The target is an ABM domain-containing protein, possibly a single domain of it: MTKTLYAEFTVKPGSEARVAEMMRELTEQVRREPGNQLFLPYTRESNPREYFVFEVYRDEAAFQEHITADYGARFNGELADHIEEDGSVLTWLQPVH

The starting antibody Fv, with each chain numbered sequentially: VH: QVQLQESGPGLVKPSETLSLTCTVSGFSRILYFYHWVRQAPGKGLEWLGVILNEDFIKYNTPFTSRLTISVDTSKNQFSLKLSSVTAADTAVYYCARVTISLRTHWGQGTLVTVSS VL: EIVLTQSPDFQSVTPKEKVTITCRASQSVSDLLHWYQQKPDQSPKLLIKHASKLVSGIPSRFSGSGSGTDFTLTINSLEAEDAATYYCQQSRKGRVTFGQGTKLEIK

The predicted pose of the binder on its target:
């Protein structure tokens, strides 16, 4: 079964450009994962410091490979200094059949 | 304001099962990895295992035959069961909660003594 | 299976000296190597994450360096409160190994 989620976080004032750069680099890496089907980062039009990242993985194993990847660990390690939350806030989704 | 509290019997007889529960206060939709780590008296830290969910559980290799880690999300609890204990399993047992960005919170630890 | 070997096992040190602790991994852990401090009867405390990134609230006299297999924790001007046992820890692929620990005492 596919694993579908979105991640949210709020970038601290002054970190906008750095996080945008980090996200572009992460996006390239994640999209190369054999098990990643979608990785779509957005900011909210009403507040461009509020990120929303839509993600789809082929299955649980694909998601586990994603969350243990070295580049993801580096991204999240730096992101912690640039956001208001303790980390990305995840919301899991299921298809409407 | 995250608090982790280990609980369980402080004394366990040889050959029986050591059973501990870690209760986590606080609520979040952030991915949390829950670890058990132990430390025998006068010795270093020894990782026992980690759980994210029922499909993501990893055990340290020496413990794979004796150790079960589980989570009950409805109670904000995760648990450890270590079977067939000996005196060598006497240690302070810690639970820890870790995000993928390594924000960490450790419990205070609980001493479990294996003795007749 | 990744083994971490620290050096030295024990060091007696004078306040204000520079202290260096090393950690060698049996295979590359990239920069997924972290340093903990543990004082007697306390839980471990994370000092450095990802080889060199200082955790918020940790004094700047602590620093870390290295990547791959060879890592160093440095305390640039030791204070009496730094007497503790220090552990390196790796986190590749969701698995954890600790080094054997390095105990620092004040002369």
């Amino acid at each position: 079964m596919t694993k579908t989620l979105y991640a949210e976080f709020t970038v601290k004032p002054g970190s906008e450009a750095r996080v945008a750069e980090m996200m572009r680099e992460l996006t390239e890496q994640v999209r190369r994962e054999p098990g990643n089907q979608l990785f779509l980062p957005y900011t909210r039009e009403s507040n461009p410091r509020e990120y929303f990242v839509f993600e789809v993985y082929r299955d649980e194993a694909a998601f586990q490979e994603h969350i243990t990847a070295d580049y993801g660990a580096r991204f999240n390690g730096e992101l912690a200094d640039h956001i208001e939350e303790d980390g990305s806030v995840l919301t899991w989704l299921q298809p409407v059949h | 304001q995250v608090q982790l509290q280990e609980s369980g019997p402080g004394l366990v007889k040889p050959s029986e099962t050591l059973s501990l529960t870690c209760t986590v206060s606080g609520f979040s939709r952030i991915l949390y990895f829950y670890h058990w780590v132990r430390q025998a008296p006068g010795k270093g830290l020894e990782w026992l295992g980690v759980i994210l969910n029922e499909d993501f559980i990893k055990y340290n290799t020496p413990f794979t035959s004796r150790l079960t880690i589980s989570v009950d999300t409805s109670k904000n609890q995760f648990s450890l069961k270590l079977s067939s204990v000996t005196a060598a399993d006497t240690a302070v047992y810690y639970c820890a909660r870790v995000t993928i960005s390594l924000r960490t919170h450790w419990g205070q630890g609980t001493l479990v003594t294996v003795s007749s | 299976e990744i083994v971490l070997t620290q050096s030295p096992d024990f060091q007696s040190v004078t306040p204000k000296e520079k202290v260096t602790i090393t950690c060698r991994a049996s295979q590359s852990v990239s920069d997924l190597l972290h340093w903990y401090q543990q004082k007697p009867d306390q839980s471990p405390k994370l000092l450095i994450k990802h080889a060199s990134k200082l955790v918020s609230g940790i004094p700047s006299r602590f620093s870390g360096s290295g990547s791959g297999t060879d890592f160093t924790l440095t305390i640039n001007s030791l204070e009496a409160e730094d007497a503790a046992t220090y552990y390196c820890q790796q986190s590749r692929k969701g698995r954890v190994t600790f080094g054997q620990g390095t105990k620092l005492e004040i002369k």

Every structure and binding outcome described here was predicted by computation, and none was measured.

The first design made the change N53S in heavy CDR2, where Asn53 only grazed target Glu60. With N53S, the predicted association with the target seemed to hold. Serine made no lasting contact, while heavy Ser101 gained a hydrogen bond to the backbone of target Asp86. The asparagine apparently contributed little, and the starting Fv remained the parent sequence.

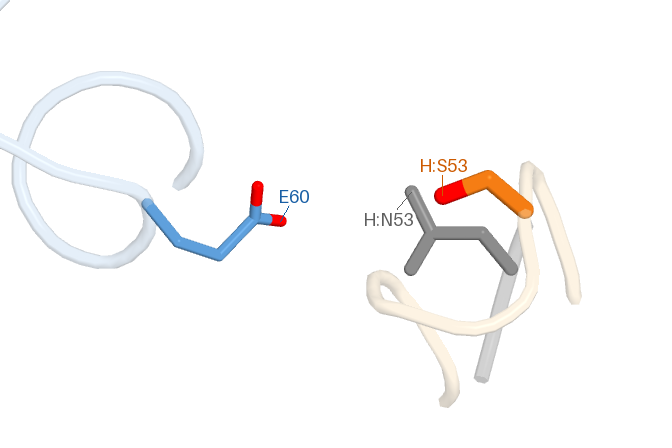
Heavy N53S beside target Glu60, with the old side chain in gray, the new one in orange and the target in blue. In every panel, a dashed line is a polar contact in that particular model; only those that persist from model to model count as bonds in the text.

Heavy F56N replaced a CDR2 phenylalanine that lay against the target's helical residues Gln64, Ile67 and Thr68. In this variant, modelled recognition of the target was intact. Asn56 kept the Gln64 contact and hydrogen bonded to target Glu60, although heavy Asp55 lost its backbone hydrogen bond to Gln64. The new polar bond may have offset the lost packing. The change was not kept.

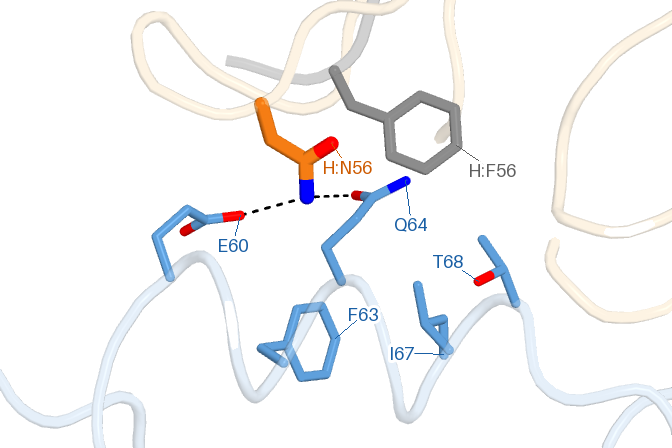
Heavy F56N with target Glu60, Gln64, Ile67 and Thr68.

Light D31L altered a CDR1 aspartate that packed against target Arg74 and formed a salt bridge with it. The change had a neutral influence on predicted binding. Leucine only brushed Arg74, and heavy Ile30 lost its packing against target Asp86 and Gly87. This salt bridge seemed dispensable, but the parent sequence stayed as it was.

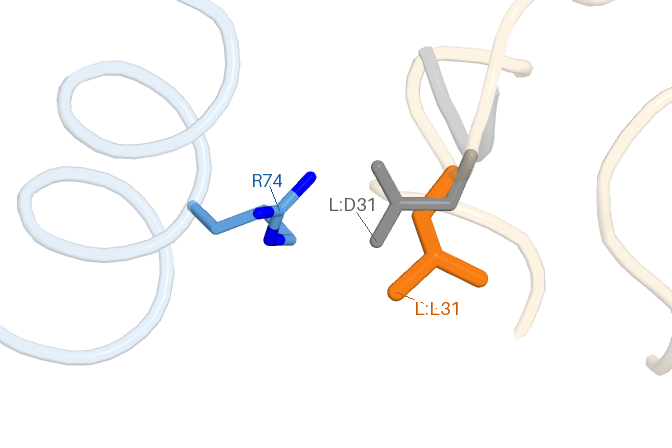
Light D31L beside target Arg74.

The next design paired heavy F33L in CDR1 with light H50L in CDR2. Phe33 had rested on target Ile67, and His50 had skimmed target Ala73 and Gly77. With these changes, the computed association seemed to deteriorate. Heavy Leu33 made no steady contact, whereas light Leu50 packed against target Arg74 and Gly77. Heavy CDR3 gained contacts, but light Lys53 lost its salt bridge to target Asp81. The losses presumably outweighed the gains, though neither change was tested alone.

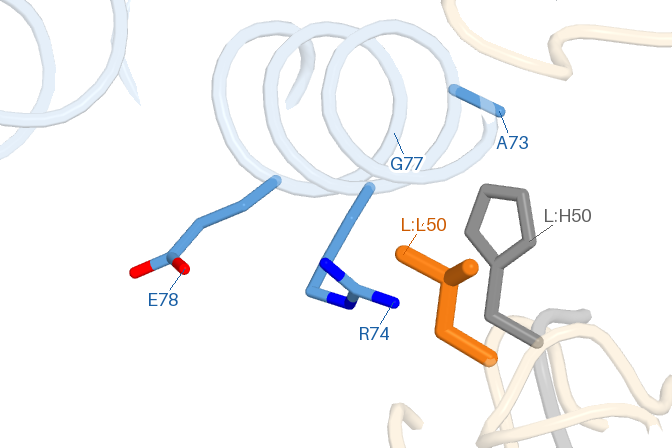
Light H50L with target Ala73, Arg74, Gly77 and Glu78.

Heavy E54P and light V55I changed a CDR2 residue in each chain, neither in steady contact with the target. In this variant, predicted recognition was better. The new residues also stayed clear of the target, but heavy Asn53 now hydrogen bonded to target Glu60. Proline might have stiffened the loop, or removing glutamate might have eased repulsion from Glu60, but the contacts could not establish which change mattered. Both entered the parent sequence.

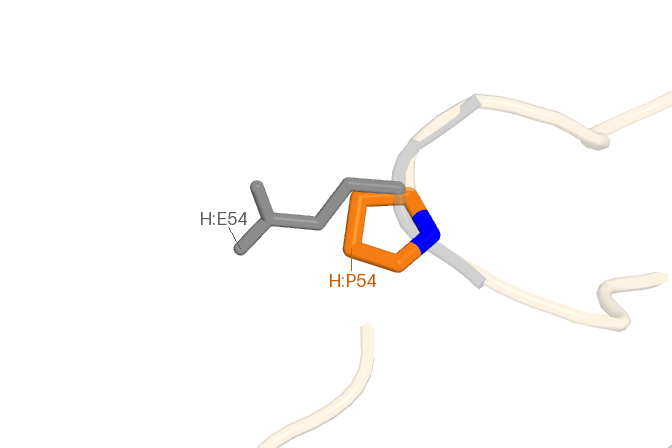
Heavy E54P, with no target residue near enough to be drawn.

Heavy D55H in CDR2 came with light K93Y in CDR3. Asp55 had packed against target Glu60 despite their like charges and made a backbone hydrogen bond to target Gln64, while Lys93 had grazed target Thr68. Together the changes disfavored binding in the model. Both new residues kept those contacts, but the heavy Asn53 bond to Glu60 and the light Asp31 salt bridge to target Arg74 disappeared. Any relief of charge repulsion was apparently too small to cover disturbances elsewhere.

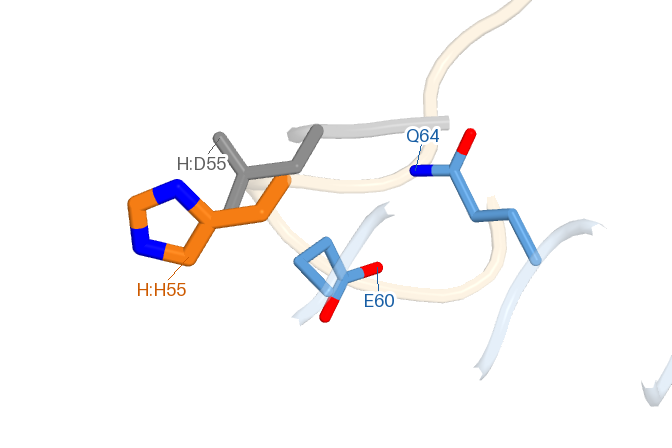
Heavy D55H with target Glu60 and Gln64.

Another design combined heavy R29F in CDR1 with light G94N in CDR3. Arg29 had engaged a target strand, packing against Val89, bonding backbone to backbone with Leu90 and hydrogen bonding to Thr91. Gly94 had scarcely reached target Thr68. With this pair, the predicted association seemed to deteriorate sharply. No reliable bound arrangement emerged, so there were no new contacts to interpret. The loss of arginine's polar side chain or of glycine's backbone freedom could have been responsible.

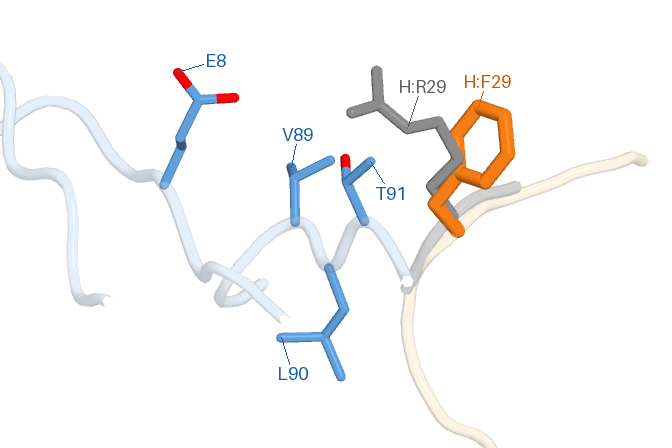
Heavy R29F with target Glu8, Val89, Leu90 and Thr91.

Heavy F33I and F56A replaced both phenylalanines that met target Ile67, with Phe56 also covering target Gln64 and Thr68. In this variant, computed recognition was far poorer. The antibody could not be placed on the target with confidence. Smaller side chains plausibly left the helix poorly covered, although the share of each change was unknown.

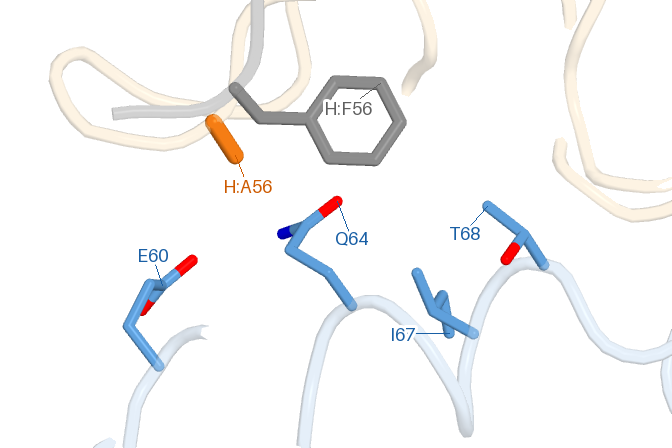
Heavy F56A with target Glu60, Gln64, Ile67 and Thr68.

Heavy R29M revisited the arginine on target Val89, Leu90 and Thr91, alongside light K53Y in CDR2. In this parent sequence, Lys53 only brushed target Gly77 and Glu78. The pair disfavored predicted binding. Methionine still packed against Val89 but lost the hydrogen bonds to Leu90 and Thr91, and tyrosine found no stable partner. Packing alone may have been insufficient at the strand, though the light chain change could also have contributed.

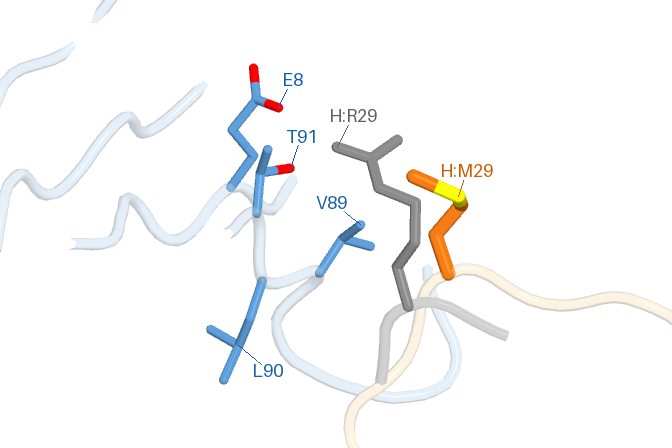
Heavy R29M with target Glu8, Val89, Leu90 and Thr91.

Heavy F56L, made alone, exchanged the ring on target Gln64, Ile67 and Thr68 for a branched aliphatic side chain. With F56L, the modelled association seemed to deteriorate greatly. The prediction gave no dependable complex. Hydrophobicity was apparently not enough here: leucine offered neither the flat face of phenylalanine nor the hydrogen bond that asparagine had made in the earlier parent sequence.

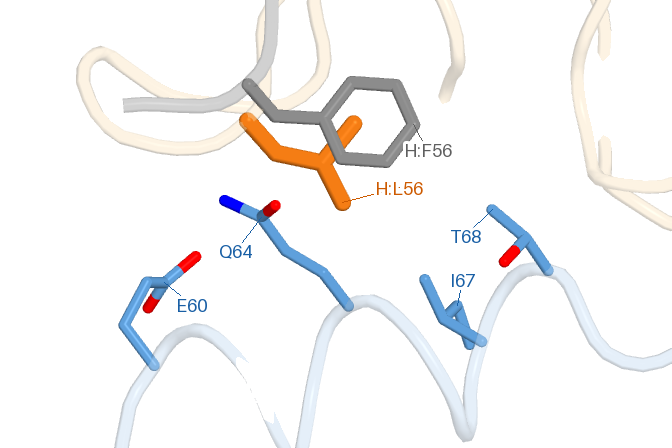
Heavy F56L with target Glu60, Gln64, Ile67 and Thr68.

Heavy R103L replaced a CDR3 arginine that lay against target Asp86 in a salt bridge. In the R103L variant, predicted recognition was poorer. Leucine held no contact, and heavy Asn53 and Ser101 lost their contacts with target Glu60 and Asn76, respectively. Salt bridges appeared from heavy Arg97 to Asp86 and from light Lys49 to target Asp81, but they seemingly could not replace the arginine at this position.

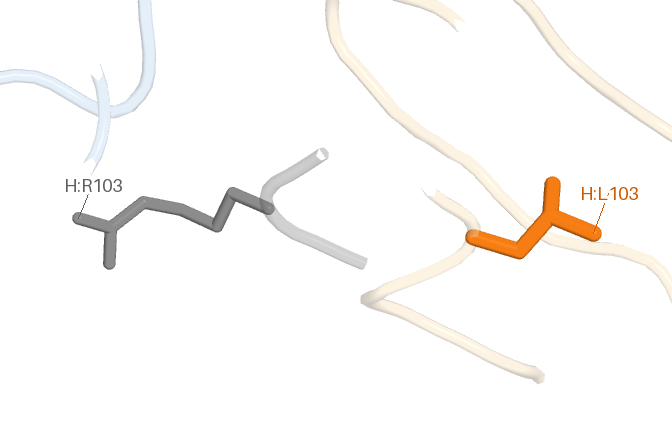
Heavy R103L, with the old binder laid onto the new pose and no target residue near enough to be drawn.

Heavy F56H was paired with heavy I100T in CDR3. Phe56 had spanned target Gln64, Ile67 and Thr68, and Ile100 had leaned on target Asn76. These changes disfavored computed binding. Histidine retained only Gln64, and although threonine still met Asn76, heavy Ser101 no longer packed there. The smaller, more polar ring probably covered the helix less well, but its effect was not separated from that of I100T.

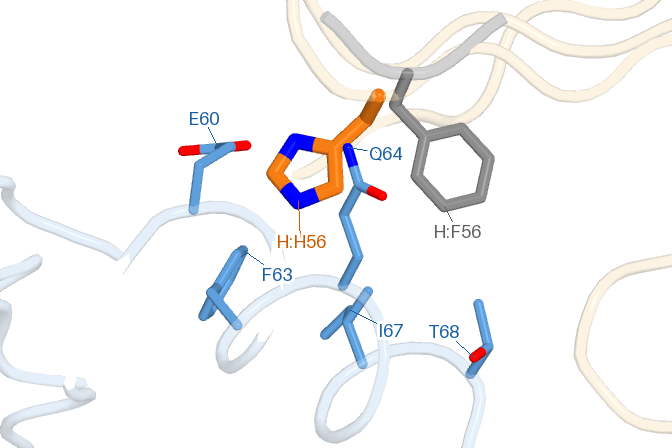
Heavy F56H with target Glu60, Gln64, Ile67 and Thr68.

Heavy S101K in CDR3 and light S30D in CDR1 put charges in place of serines. Ser101 had packed against target Asn76, and Ser30 had hydrogen bonded to target Arg74. With both changes, the predicted association seemed to deteriorate severely. The binding geometry was too uncertain to interpret. Lysine may have been too bulky for its site, although a cost from the aspartate could not be excluded.

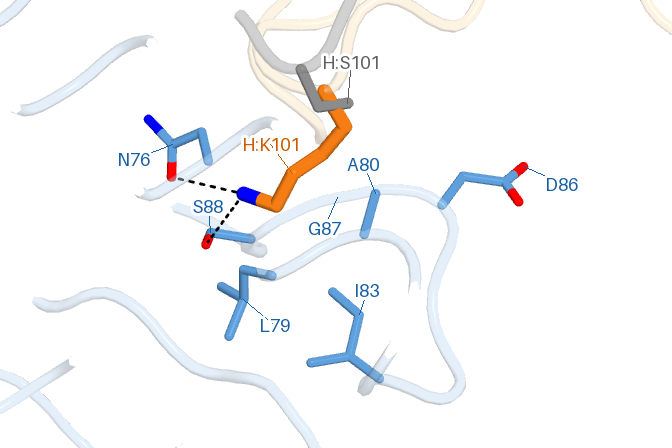
Heavy S101K with target Asn76, Ala80, Asp86 and their neighbors.

Heavy N53S returned together with heavy I100R. In the parent sequence, Asn53 hydrogen bonded to target Glu60, and Ile100 packed against target Asn76. In this variant, modelled recognition was better. Serine only grazed Glu60 and arginine kept the Asn76 packing, so these contacts did not explain the gain. The earlier neutral result for N53S pointed toward I100R, but it came from a different parent sequence. Both changes were carried forward.

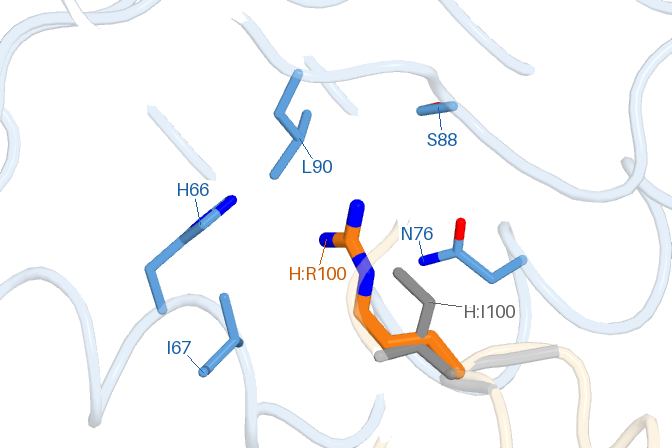
Heavy I100R with target His66, Ile67, Asn76, Ser88 and Leu90.

Heavy L52P and light K53N altered both CDR2 loops. Leu52 had lightly touched target Ile67, and Lys53 again formed a salt bridge with target Asp81 in the new parent sequence. The combination disfavored predicted binding. Proline packed against target Gln64, and heavy Ser53 gained hydrogen bonds to target Glu60 and Gln64. However, light Asn53 made no steady contact and heavy Leu31 came away from target Leu90. The added helix contacts may have come at the expense of more useful ones.

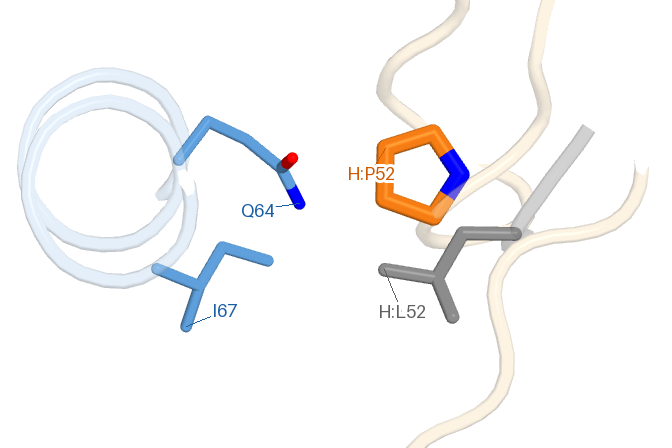
Heavy L52P with target Gln64 and Ile67.

Heavy R29S and F56V replaced the arginine on target Val89, Leu90 and Thr91 and the phenylalanine on target Gln64, Ile67 and Thr68. With these changes, the computed association seemed to deteriorate steeply. Serine merely skimmed Val89 and Leu90, valine kept only Gln64, and heavy Asp55 lost its backbone bond to that residue. Loosening the hold on strand and helix at once was the likely cause.

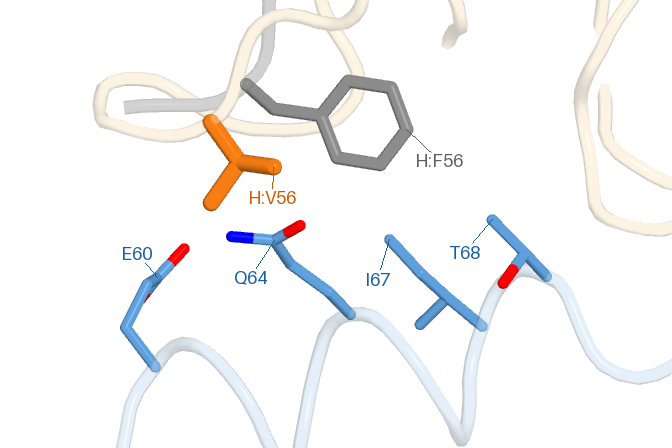
Heavy F56V with target Glu60, Gln64, Ile67 and Thr68.

Heavy S101G removed a side chain that by then made only glancing contact with target Asn76, Gly77, Ala80 and Asp86. In the S101G variant, predicted recognition was better. Glycine still brushed Asn76, Gly77 and Ala80, and no new contact accounted for the result. Less bulk or more backbone freedom may have helped the loop settle, consistent with the poor showing of the design with lysine here. S101G joined the parent sequence.

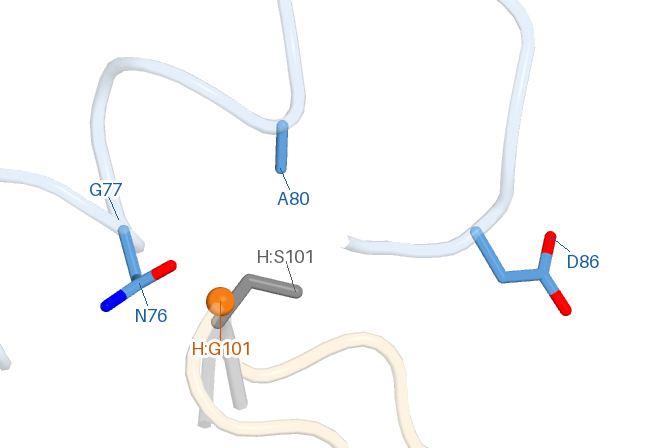
Heavy S101G with target Asn76, Gly77, Ala80 and Asp86.

Heavy T99L changed a CDR3 threonine that just reached target Asp86. T99L strongly disfavored modelled binding. Leucine packed against Asp86, while heavy Arg103 lost its own packing there. A larger nonpolar group beside the carboxylate probably crowded a better suited partner.

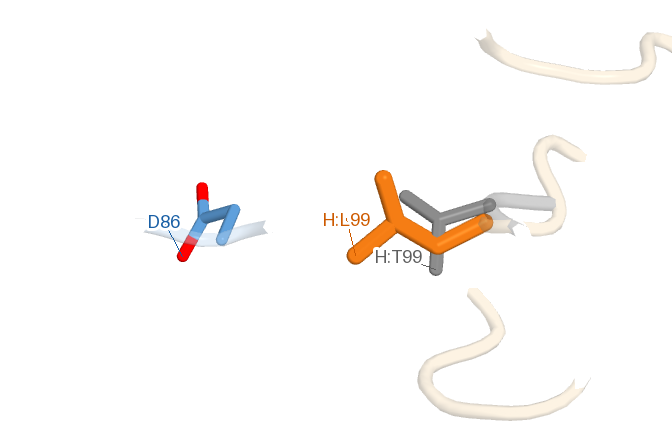
Heavy T99L beside target Asp86.

The best design overall carried heavy N53S, E54P, I100R and S101G with light V55I. It had a confidently modelled interface and was predicted to bind far better than the starting Fv.

Its sequence was: VH: QVQLQESGPGLVKPSETLSLTCTVSGFSRILYFYHWVRQAPGKGLEWLGVILSPDFIKYNTPFTSRLTISVDTSKNQFSLKLSSVTAADTAVYYCARVTRGLRTHWGQGTLVTVSS VL: EIVLTQSPDFQSVTPKEKVTITCRASQSVSDLLHWYQQKPDQSPKLLIKHASKLISGIPSRFSGSGSGTDFTLTINSLEAEDAATYYCQQSRKGRVTFGQGTKLEIK

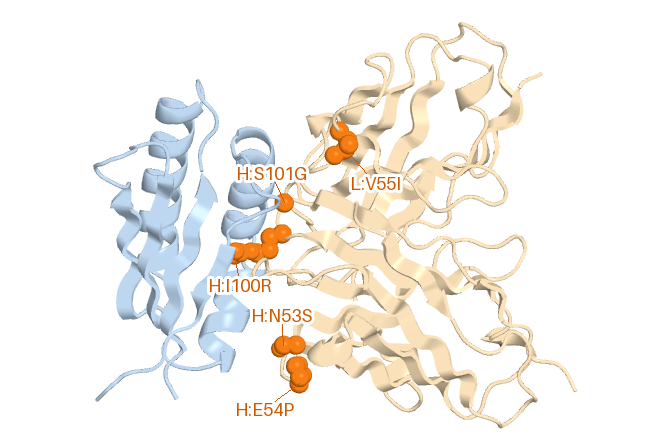
The whole final complex, with the target in pale blue, the binder in pale orange and the side chains that differ from the start as orange spheres.

The predictions favored a binder that held the target's strand and helical surface together. At the strand, they preferred arginine at heavy 29, bonded to target Leu90 and Thr91, with nonpolar heavy Ile30 and Leu31 packing alongside. Over target Ile67, they preferred phenylalanine at heavy 33 and 56. Asparagine was the only replacement tolerated at heavy 56, while the evidence for heavy 29 and 33 came entirely from paired changes.

Target Asp86 was best served by basic and polar partners: heavy Arg103, joined in the final model by heavy Arg97 and Tyr32. Nearby, the predictions favored glycine at heavy 101, and arginine at heavy 100 and proline at heavy 54 each belonged to a favorable pair. The light chain supplied complementary charges, with Lys53 on target Asp81, Arg92 on target Asp70 and the apparently replaceable Asp31 on target Arg74.

The predictions argued against leucine at heavy 56, 99 or 103 and, less directly, against bulk at heavy 101 or loss of the lysine at light 53. They also gave little reason to add packing or hydrogen bonds where doing so displaced these established contacts.